Interviewer: A phenylalanine sits on a helix of our target, a MazG nucleotide pyrophosphohydrolase domain-containing protein from Anaerocolumna aminovalerica, and a nanobody reaches for it. Numbering is sequential along each chain.

Target: MEKLKEIIKNVIDGIEVTTNLFYQQKNQEGFTELEGIIYLLNNMTNRVSELELEGNHVNIDIVKVNQILTDAMNALENLDTILLSDILNYELKEVLIEYQDSIL

Starting nanobody: QVQLVESGGGLVQPGGSLRLSCAASGIIDNFLFGGWYRQAPGKQRELVARSFFGFMIQYADSVKGRFTISRDNDKSTVYLQMNSLKPEDTAVYYCNIFVFPSDDGPLSESWGQGTQVTVSS

Predicted starting complex, target first:
């Protein structure tokens, strides 16, 4: 649980940095930071699976996260880094913040 | 500036295997997103597999458990391992990549010319 909380905090912080870079059209730096976010998200999904196999309930809507990531991949296929940033800021970050709030 | 060359297609019997390769020329460490698509005669192009930075892999339902996407950064190559092939897998297979620019310009995409895969007895 504690490692999952740290991963999620780092993803949220990374989204804020990454999307700010894309909004400034600093695309090379933005994509470099985006790679870090995707790596952390992969770690997050693995950690959620491990915890649930151990019998713990994790209150993260993984189905919704996967749909949001599919939408993000579609935005990239349309070469739209602004839409990508909006998806990260207003869809993905919100799901993760809801999780953080649920464990207070 | 990135050029893609697909290879590894051919004629195989049902149940057989093929390994497709997509070799990229140019700078690979800008490699953001890669995928394989296919188009059968008279059909629309469809997603087969795509990966986000080599993570977060998505497969079409029709190929899950039979196909595996991978990449080799040292060779600037993306692979599609195709096992348990069926006649329904007959199509031209295309790879694509999306690269982010070194000069903060717009994201760019590249497509290969395609490689034919034919599965028939």
């Amino acid at each position: 649980m504690e490692k999952l909380k740290e991963i999620i905090k780092n993803v949220i912080d990374g989204i804020e940095v990454t999307t700010n870079l894309f909004y400034q059209q600093k695309n090379q730096e933005g994509f470099t930071e985006l790679e870090g976010i995707i790596y952390l998200l992969n770690n997050m999904t693995n950690r959620v699976s491990e915890l649930e196999l151990e019998g713990n309930h994790v209150n993260i809507d993984i189905v919704k996260v996967n749909q949001i990531l599919t939408d993000a991949m579609n935005a990239l296929e349309n070469l739209d880094t602004i839409l990508l940033s909006d998806i990260l800021n207003y869809e993905l970050k919100e799901v993760l913040i809801e999780y953080q709030d649920s464990i207070l | 500036q990135v050029q893609l060359v697909e290879s590894g297609g051919g004629l195989v019997q049902p149940g057989g295997s093929l390994r497709l390769s997509c070799a990229a020329s140019g700078i690979i460490d800008n490699f953001l997103f890669g995928g394989w698509y296919r188009q059968a005669p008279g059909k629309q192009r469809e997603l087969v597999a795509r990966s986000f930075f080599g993570f977060m892999i998505q497969y079409a339902d029709s190929v899950k458990g039979r196909f595996t996407i991978s990449r080799d950064n040292d060779k600037s190559t993306v692979y599609l391992q195709m096992n348990s092939l069926k006649p329904e897998d007959t199509a031209v297979y295309y790879c694509n990549i999306f690269v982010f620019p070194s000069d903060d310009g717009p994201l760019s995409e590249s497509w290969g010319q395609g490689t034919q895969v034919t599965v028939s007895s």

Designer: That is the target's F31. Every structure and binding effect here is computed, with nothing measured. Each candidate is compared with the baseline, the best design so far, and all changes are in the binder.

Interviewer: In CDR3, F98 rests on the target's E77 and L79, and L107 on F31, L76 and L79. Would F98L+L107Y likely compromise the binder's hold?

Designer: Yes, likely. No reliable pose emerges. Tyrosine may be too bulky for that greasy patch, but either change could be responsible.

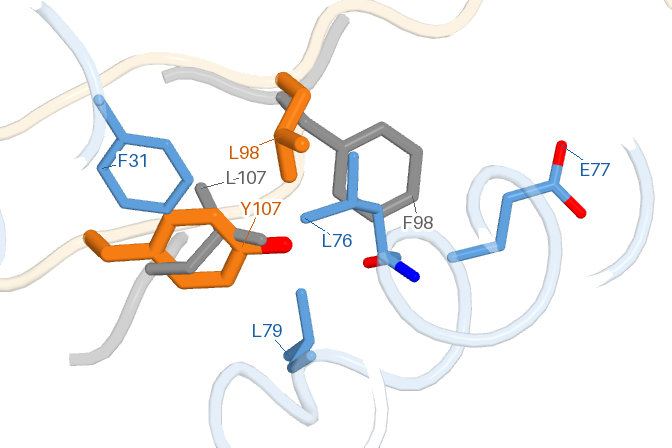
F98L+L107Y overlaid on the baseline pose, with old side chains gray, new ones orange, and target residues F31, L76, E77 and L79 blue. Only one of the repeated predictions is pictured each time, with dashes for its possible hydrogen bonds; the description keeps to bonds found in a majority of the models.

Interviewer: CDR1's F33 touches the target's E77. Does F33Y+L107F strengthen or weaken the complex?

Designer: It is predicted to weaken it, again leaving the pose uncertain. Both candidates put a ring at 107, which suggests crowding without isolating it.

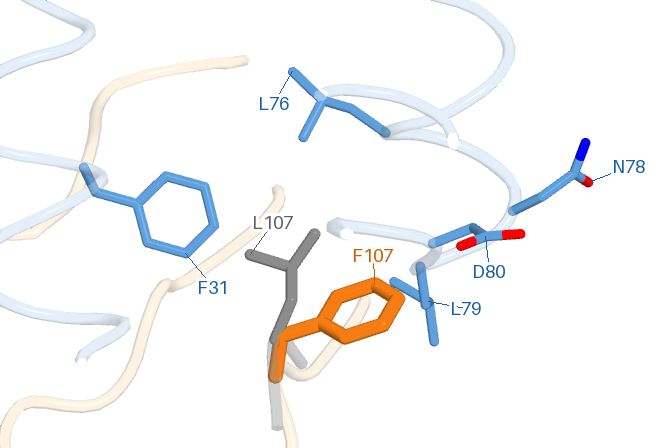
L107F overlaid on the baseline pose, near target F31, L76 and L79.

Interviewer: CDR2's F55 lies against the target's I38 and Y39, and CDR3's F100 against Q28 and F31. True or false: with F55L+F100L, the binder binds less well.

Designer: False; predicted binding improves, and this becomes the baseline. Both leucines keep those partners, L100 adds N27, and the backbone of binder P101 hydrogen-bonds to Q28. Smaller side chains may let the loops settle closer.

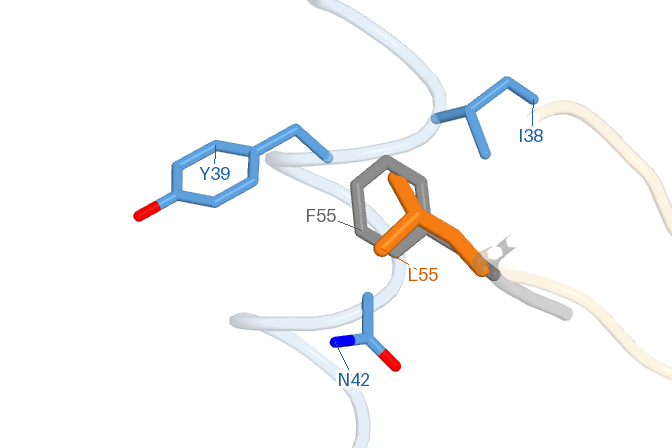
F55L beside target I38, Y39 and N42.

Interviewer: The backbone of CDR3's G105 hydrogen-bonds to the target's N27. Does G105D raise, lower or preserve binding?

Designer: It lowers predicted binding, with no dependable pose. Glycine may permit a turn that residues with side chains adopt less easily.

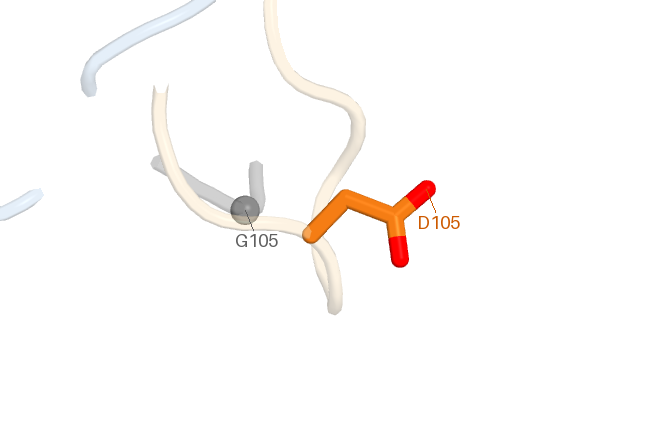
G105D, with no target residue close enough to draw.

Interviewer: CDR1's L32 touches the target's F31. Would L32Y likely loosen the hold?

Designer: Unlikely; the modelled hold stays about the same, so the baseline keeps L32. Tyrosine still meets F31, and its extra bulk apparently adds little.

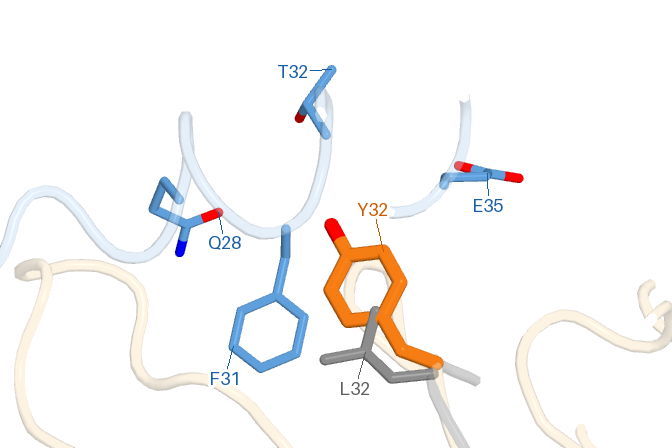
L32Y near target Q28, F31, T32 and E35.

Interviewer: In CDR2, F52 meets the target's M73 and L76, F53 meets L34, E35 and I38, and M56 meets I38 and L69. Does F52M+F53M+M56P strengthen or weaken the complex?

Designer: It weakens it in the prediction, and no convincing pose remains. Losing the rings may spoil the packing, or proline may distort the loop.

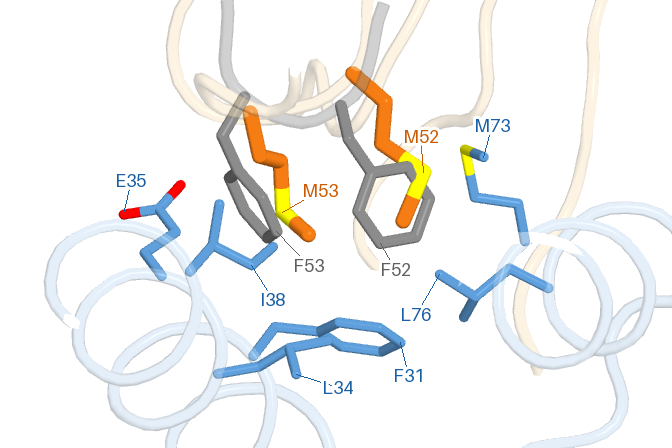
F52M and F53M near target L34, E35, I38, M73 and L76.

Interviewer: Consider F98L+D103G+G105F. F98 contacts the target's E77 and L79, D103 grazes Q28, and G105 bonds to N27. True or false: binding falls below the baseline.

Designer: True, as predicted. L98 keeps only L79, G103 still grazes Q28, and F105 finds no stable partner. Binder L100 and P101 also lose their links to Q28, so CDR3 probably shifts.

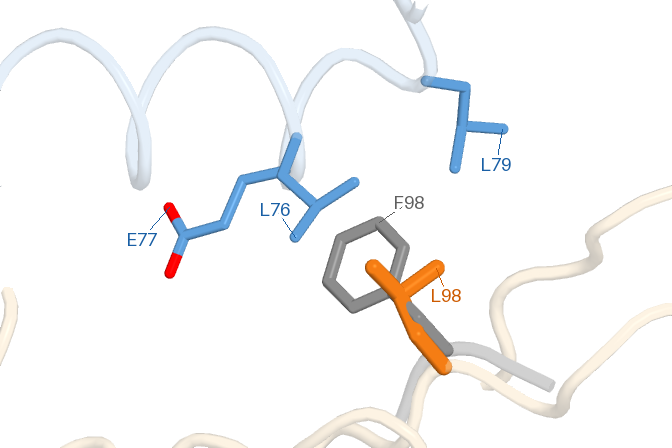
F98L beside target L76, E77 and L79.

Interviewer: F52 sits against the target's M73 and L76. Does F52L alone raise, lower or preserve binding?

Designer: It raises predicted binding and joins the baseline. L52 touches I38 and L76, while binder Q58 gains a hydrogen bond to T70, and the L55 backbone one to N42. Leucine seems to fit better between these helices, letting its neighbors engage.

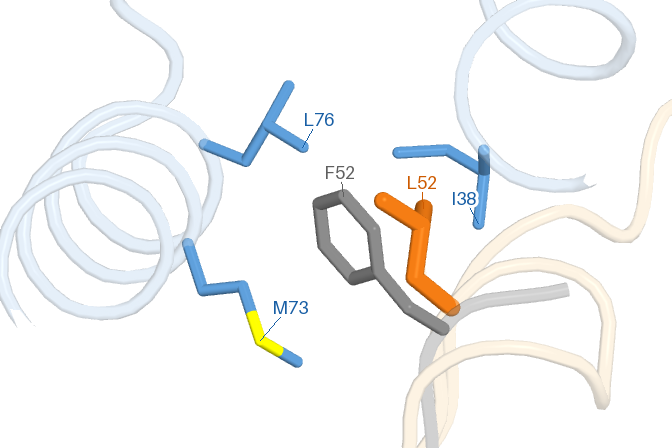
F52L among target I38, M73 and L76.

Interviewer: F53 now covers the target's F31, L34, E35 and I38. CDR3's D104 touches K26 and Q28 and bonds to the backbone of N27 and Q28. Would F53Y+D104G likely compromise the hold?

Designer: Yes, severely, in the prediction, with no trustworthy pose. A hydroxyl may be unwelcome on that largely nonpolar patch, and glycine cannot supply aspartate's side-chain bonds.

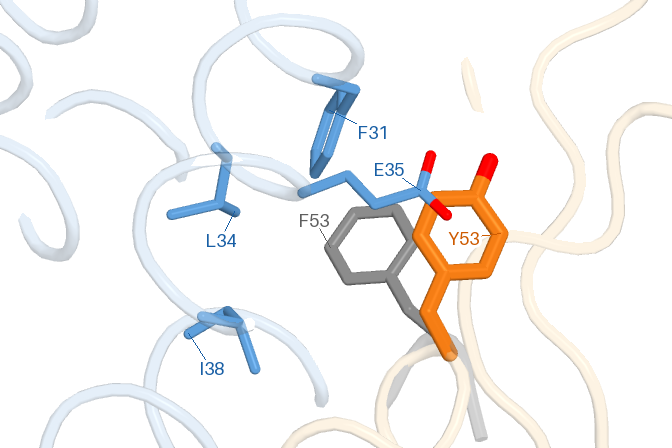
F53Y overlaid on the baseline pose, near target F31, L34, E35 and I38.

Interviewer: F33 contacts the target's M73 and E77, M56 contacts I38, L69 and M73, and CDR3's E109 brushes E77 and L79. Does F33I+M56F+E109S strengthen or weaken the complex?

Designer: It is predicted to strengthen it, and all three carry forward. I33 meets M73 and L76, F56 covers L69 and M73, and S109 makes no lasting contact. Better nonpolar packing could explain it, as could removing a negative charge near E77.

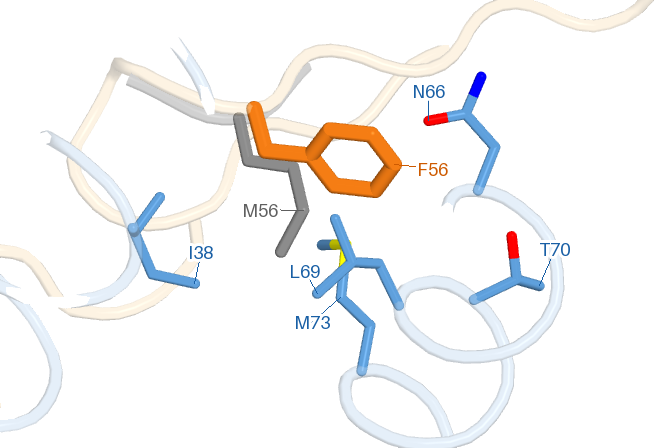
M56F near target I38, L69, T70 and M73.

Interviewer: CDR2's R50 lies along the target's M73, hydrogen-bonds to N74 and forms a salt bridge with E77. F98 touches E77 and L79. True or false: R50L+F98K binds less well.

Designer: True; predicted binding drops sharply. L50 still touches M73 and E77 but loses the polar bonds. K98 lies against L76, E77 and L79 without a salt bridge, so moving the positive charge apparently fails to replace the arginine.

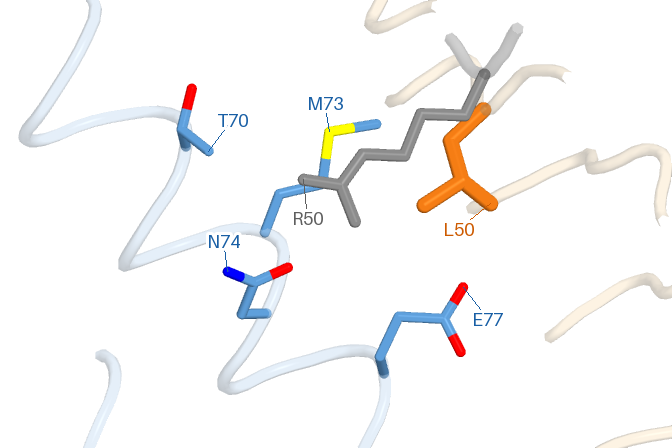
R50L near target T70, M73, N74 and E77.

Interviewer: L32 touches the target's F31, and CDR3's S108 skims L79. Does L32I+S108E raise, lower or preserve binding?

Designer: It raises predicted binding, giving a new baseline. Both positions keep their contacts, so those don't explain the gain. Elsewhere, binder L100 picks up N27 and Q28, and L55 regains its lapsed bond to N42, perhaps through slight loop adjustments.

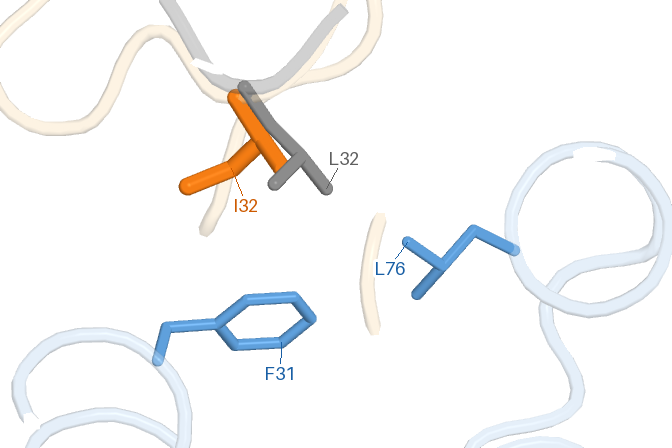
L32I near target F31 and L76.

Interviewer: F53 covers the target's L34, E35 and I38, L55 meets I38, Y39 and N42, and D104 bonds to N27 and Q28. Would F53D+L55G+D104T likely compromise the hold?

Designer: Yes, the predicted loss is large, and no pose is credible. Aspartate would put a negative charge beside E35, glycine strips away packing, and threonine may not reproduce D104's bonds.

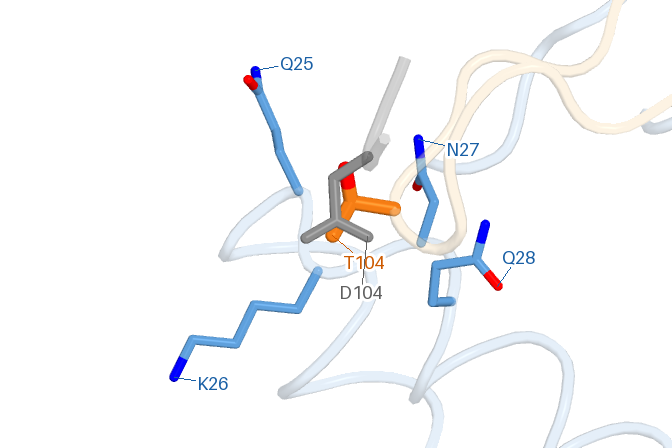
D104T overlaid on the baseline pose, near target Q25, K26, N27 and Q28.

Interviewer: L107 nestles against the target's F31, L76 and L79. Does L107I strengthen or weaken the complex?

Designer: Neither, in the prediction, so L107 stays. Isoleucine loses L76 but keeps F31 and L79, which is apparently enough.

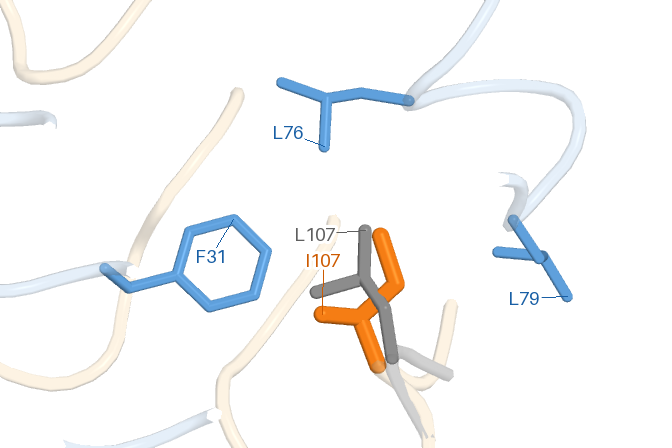
L107I beside target F31, L76 and L79.

Interviewer: L107 has those same partners, and F98 still touches the target's E77 and L79. True or false: F98I+L107P binds less well.

Designer: False; it is expected to bind about as well, and the baseline stands. I98 keeps L79, while P107 meets F31, L79 and T81. Compact nonpolar residues seem acceptable here, and F98's ring appears dispensable in this pairing.

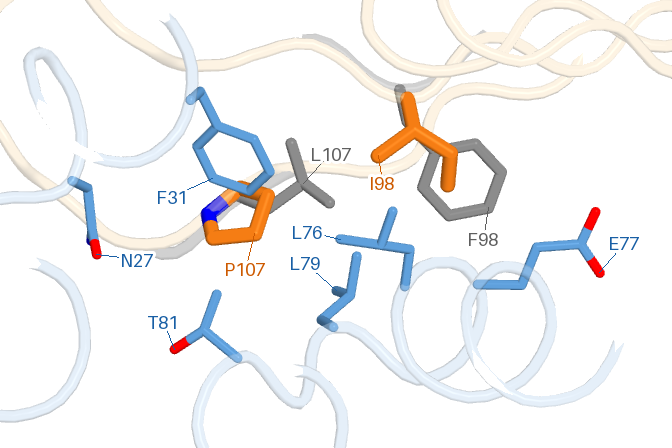
F98I+L107P near target F31, L76, E77, L79 and T81.

Interviewer: F53 rests on the target's L34, E35 and I38, and CDR3's P106 brushes N27. Does F53L+P106G raise, lower or preserve binding?

Designer: It lowers predicted binding greatly. L53 loses L34, G106 has no steady partner, and the binder's hydrogen bonds to N42 and T70 disappear. Leucine may underfill the site, or glycine may slacken CDR3.

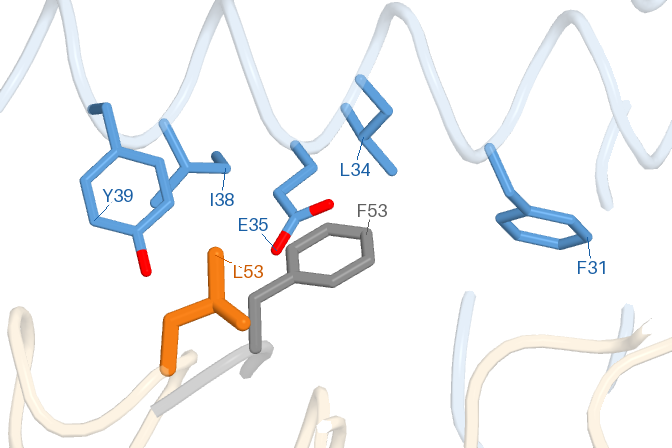
F53L near target F31, L34, E35, I38 and Y39.

Interviewer: Which design comes out best?

Designer: The one carrying L32I+F33I+F52L+F55L+M56F+F100L+S108E+E109S. It is predicted to bind far better than the start, with a confidently modelled interface.

Final nanobody: QVQLVESGGGLVQPGGSLRLSCAASGIIDNFIIGGWYRQAPGKQRELVARSLFGLFIQYADSVKGRFTISRDNDKSTVYLQMNSLKPEDTAVYYCNIFVLPSDDGPLESSWGQGTQVTVSS

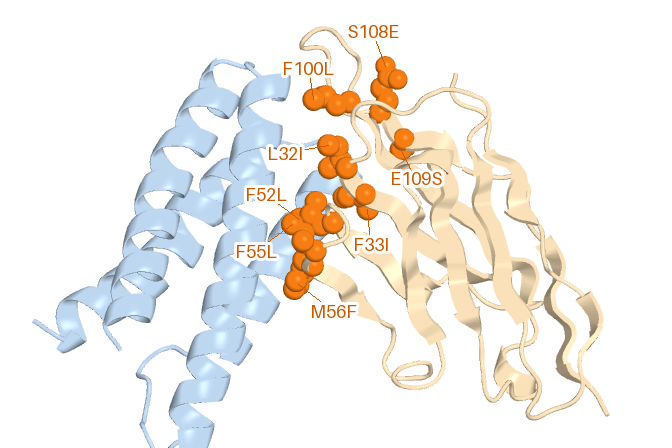
The final complex, with the target pale blue, the binder pale orange and changed side chains as orange spheres.

Interviewer: What does this target want from a binder?

Designer: The predictions favor nonpolar cover for its helices, sized by position. Binder I32, L100 and L107 surround the target's F31, I33 and F56 cover M73, and L52 and L55 meet I38. Leucine beats phenylalanine at 52, whereas every candidate replacing F53 fares worse, though always with other changes alongside.

They also favor keeping the polar anchors: binder R50 and framework Y37 for the target's E77, and the CDR3 stretch from P101 to G105, including D104, for N27 and Q28. They argue against replacing G105 and, less certainly because the changes came in combination, against rings at 107, polar groups at 53, and giving up R50 or D104.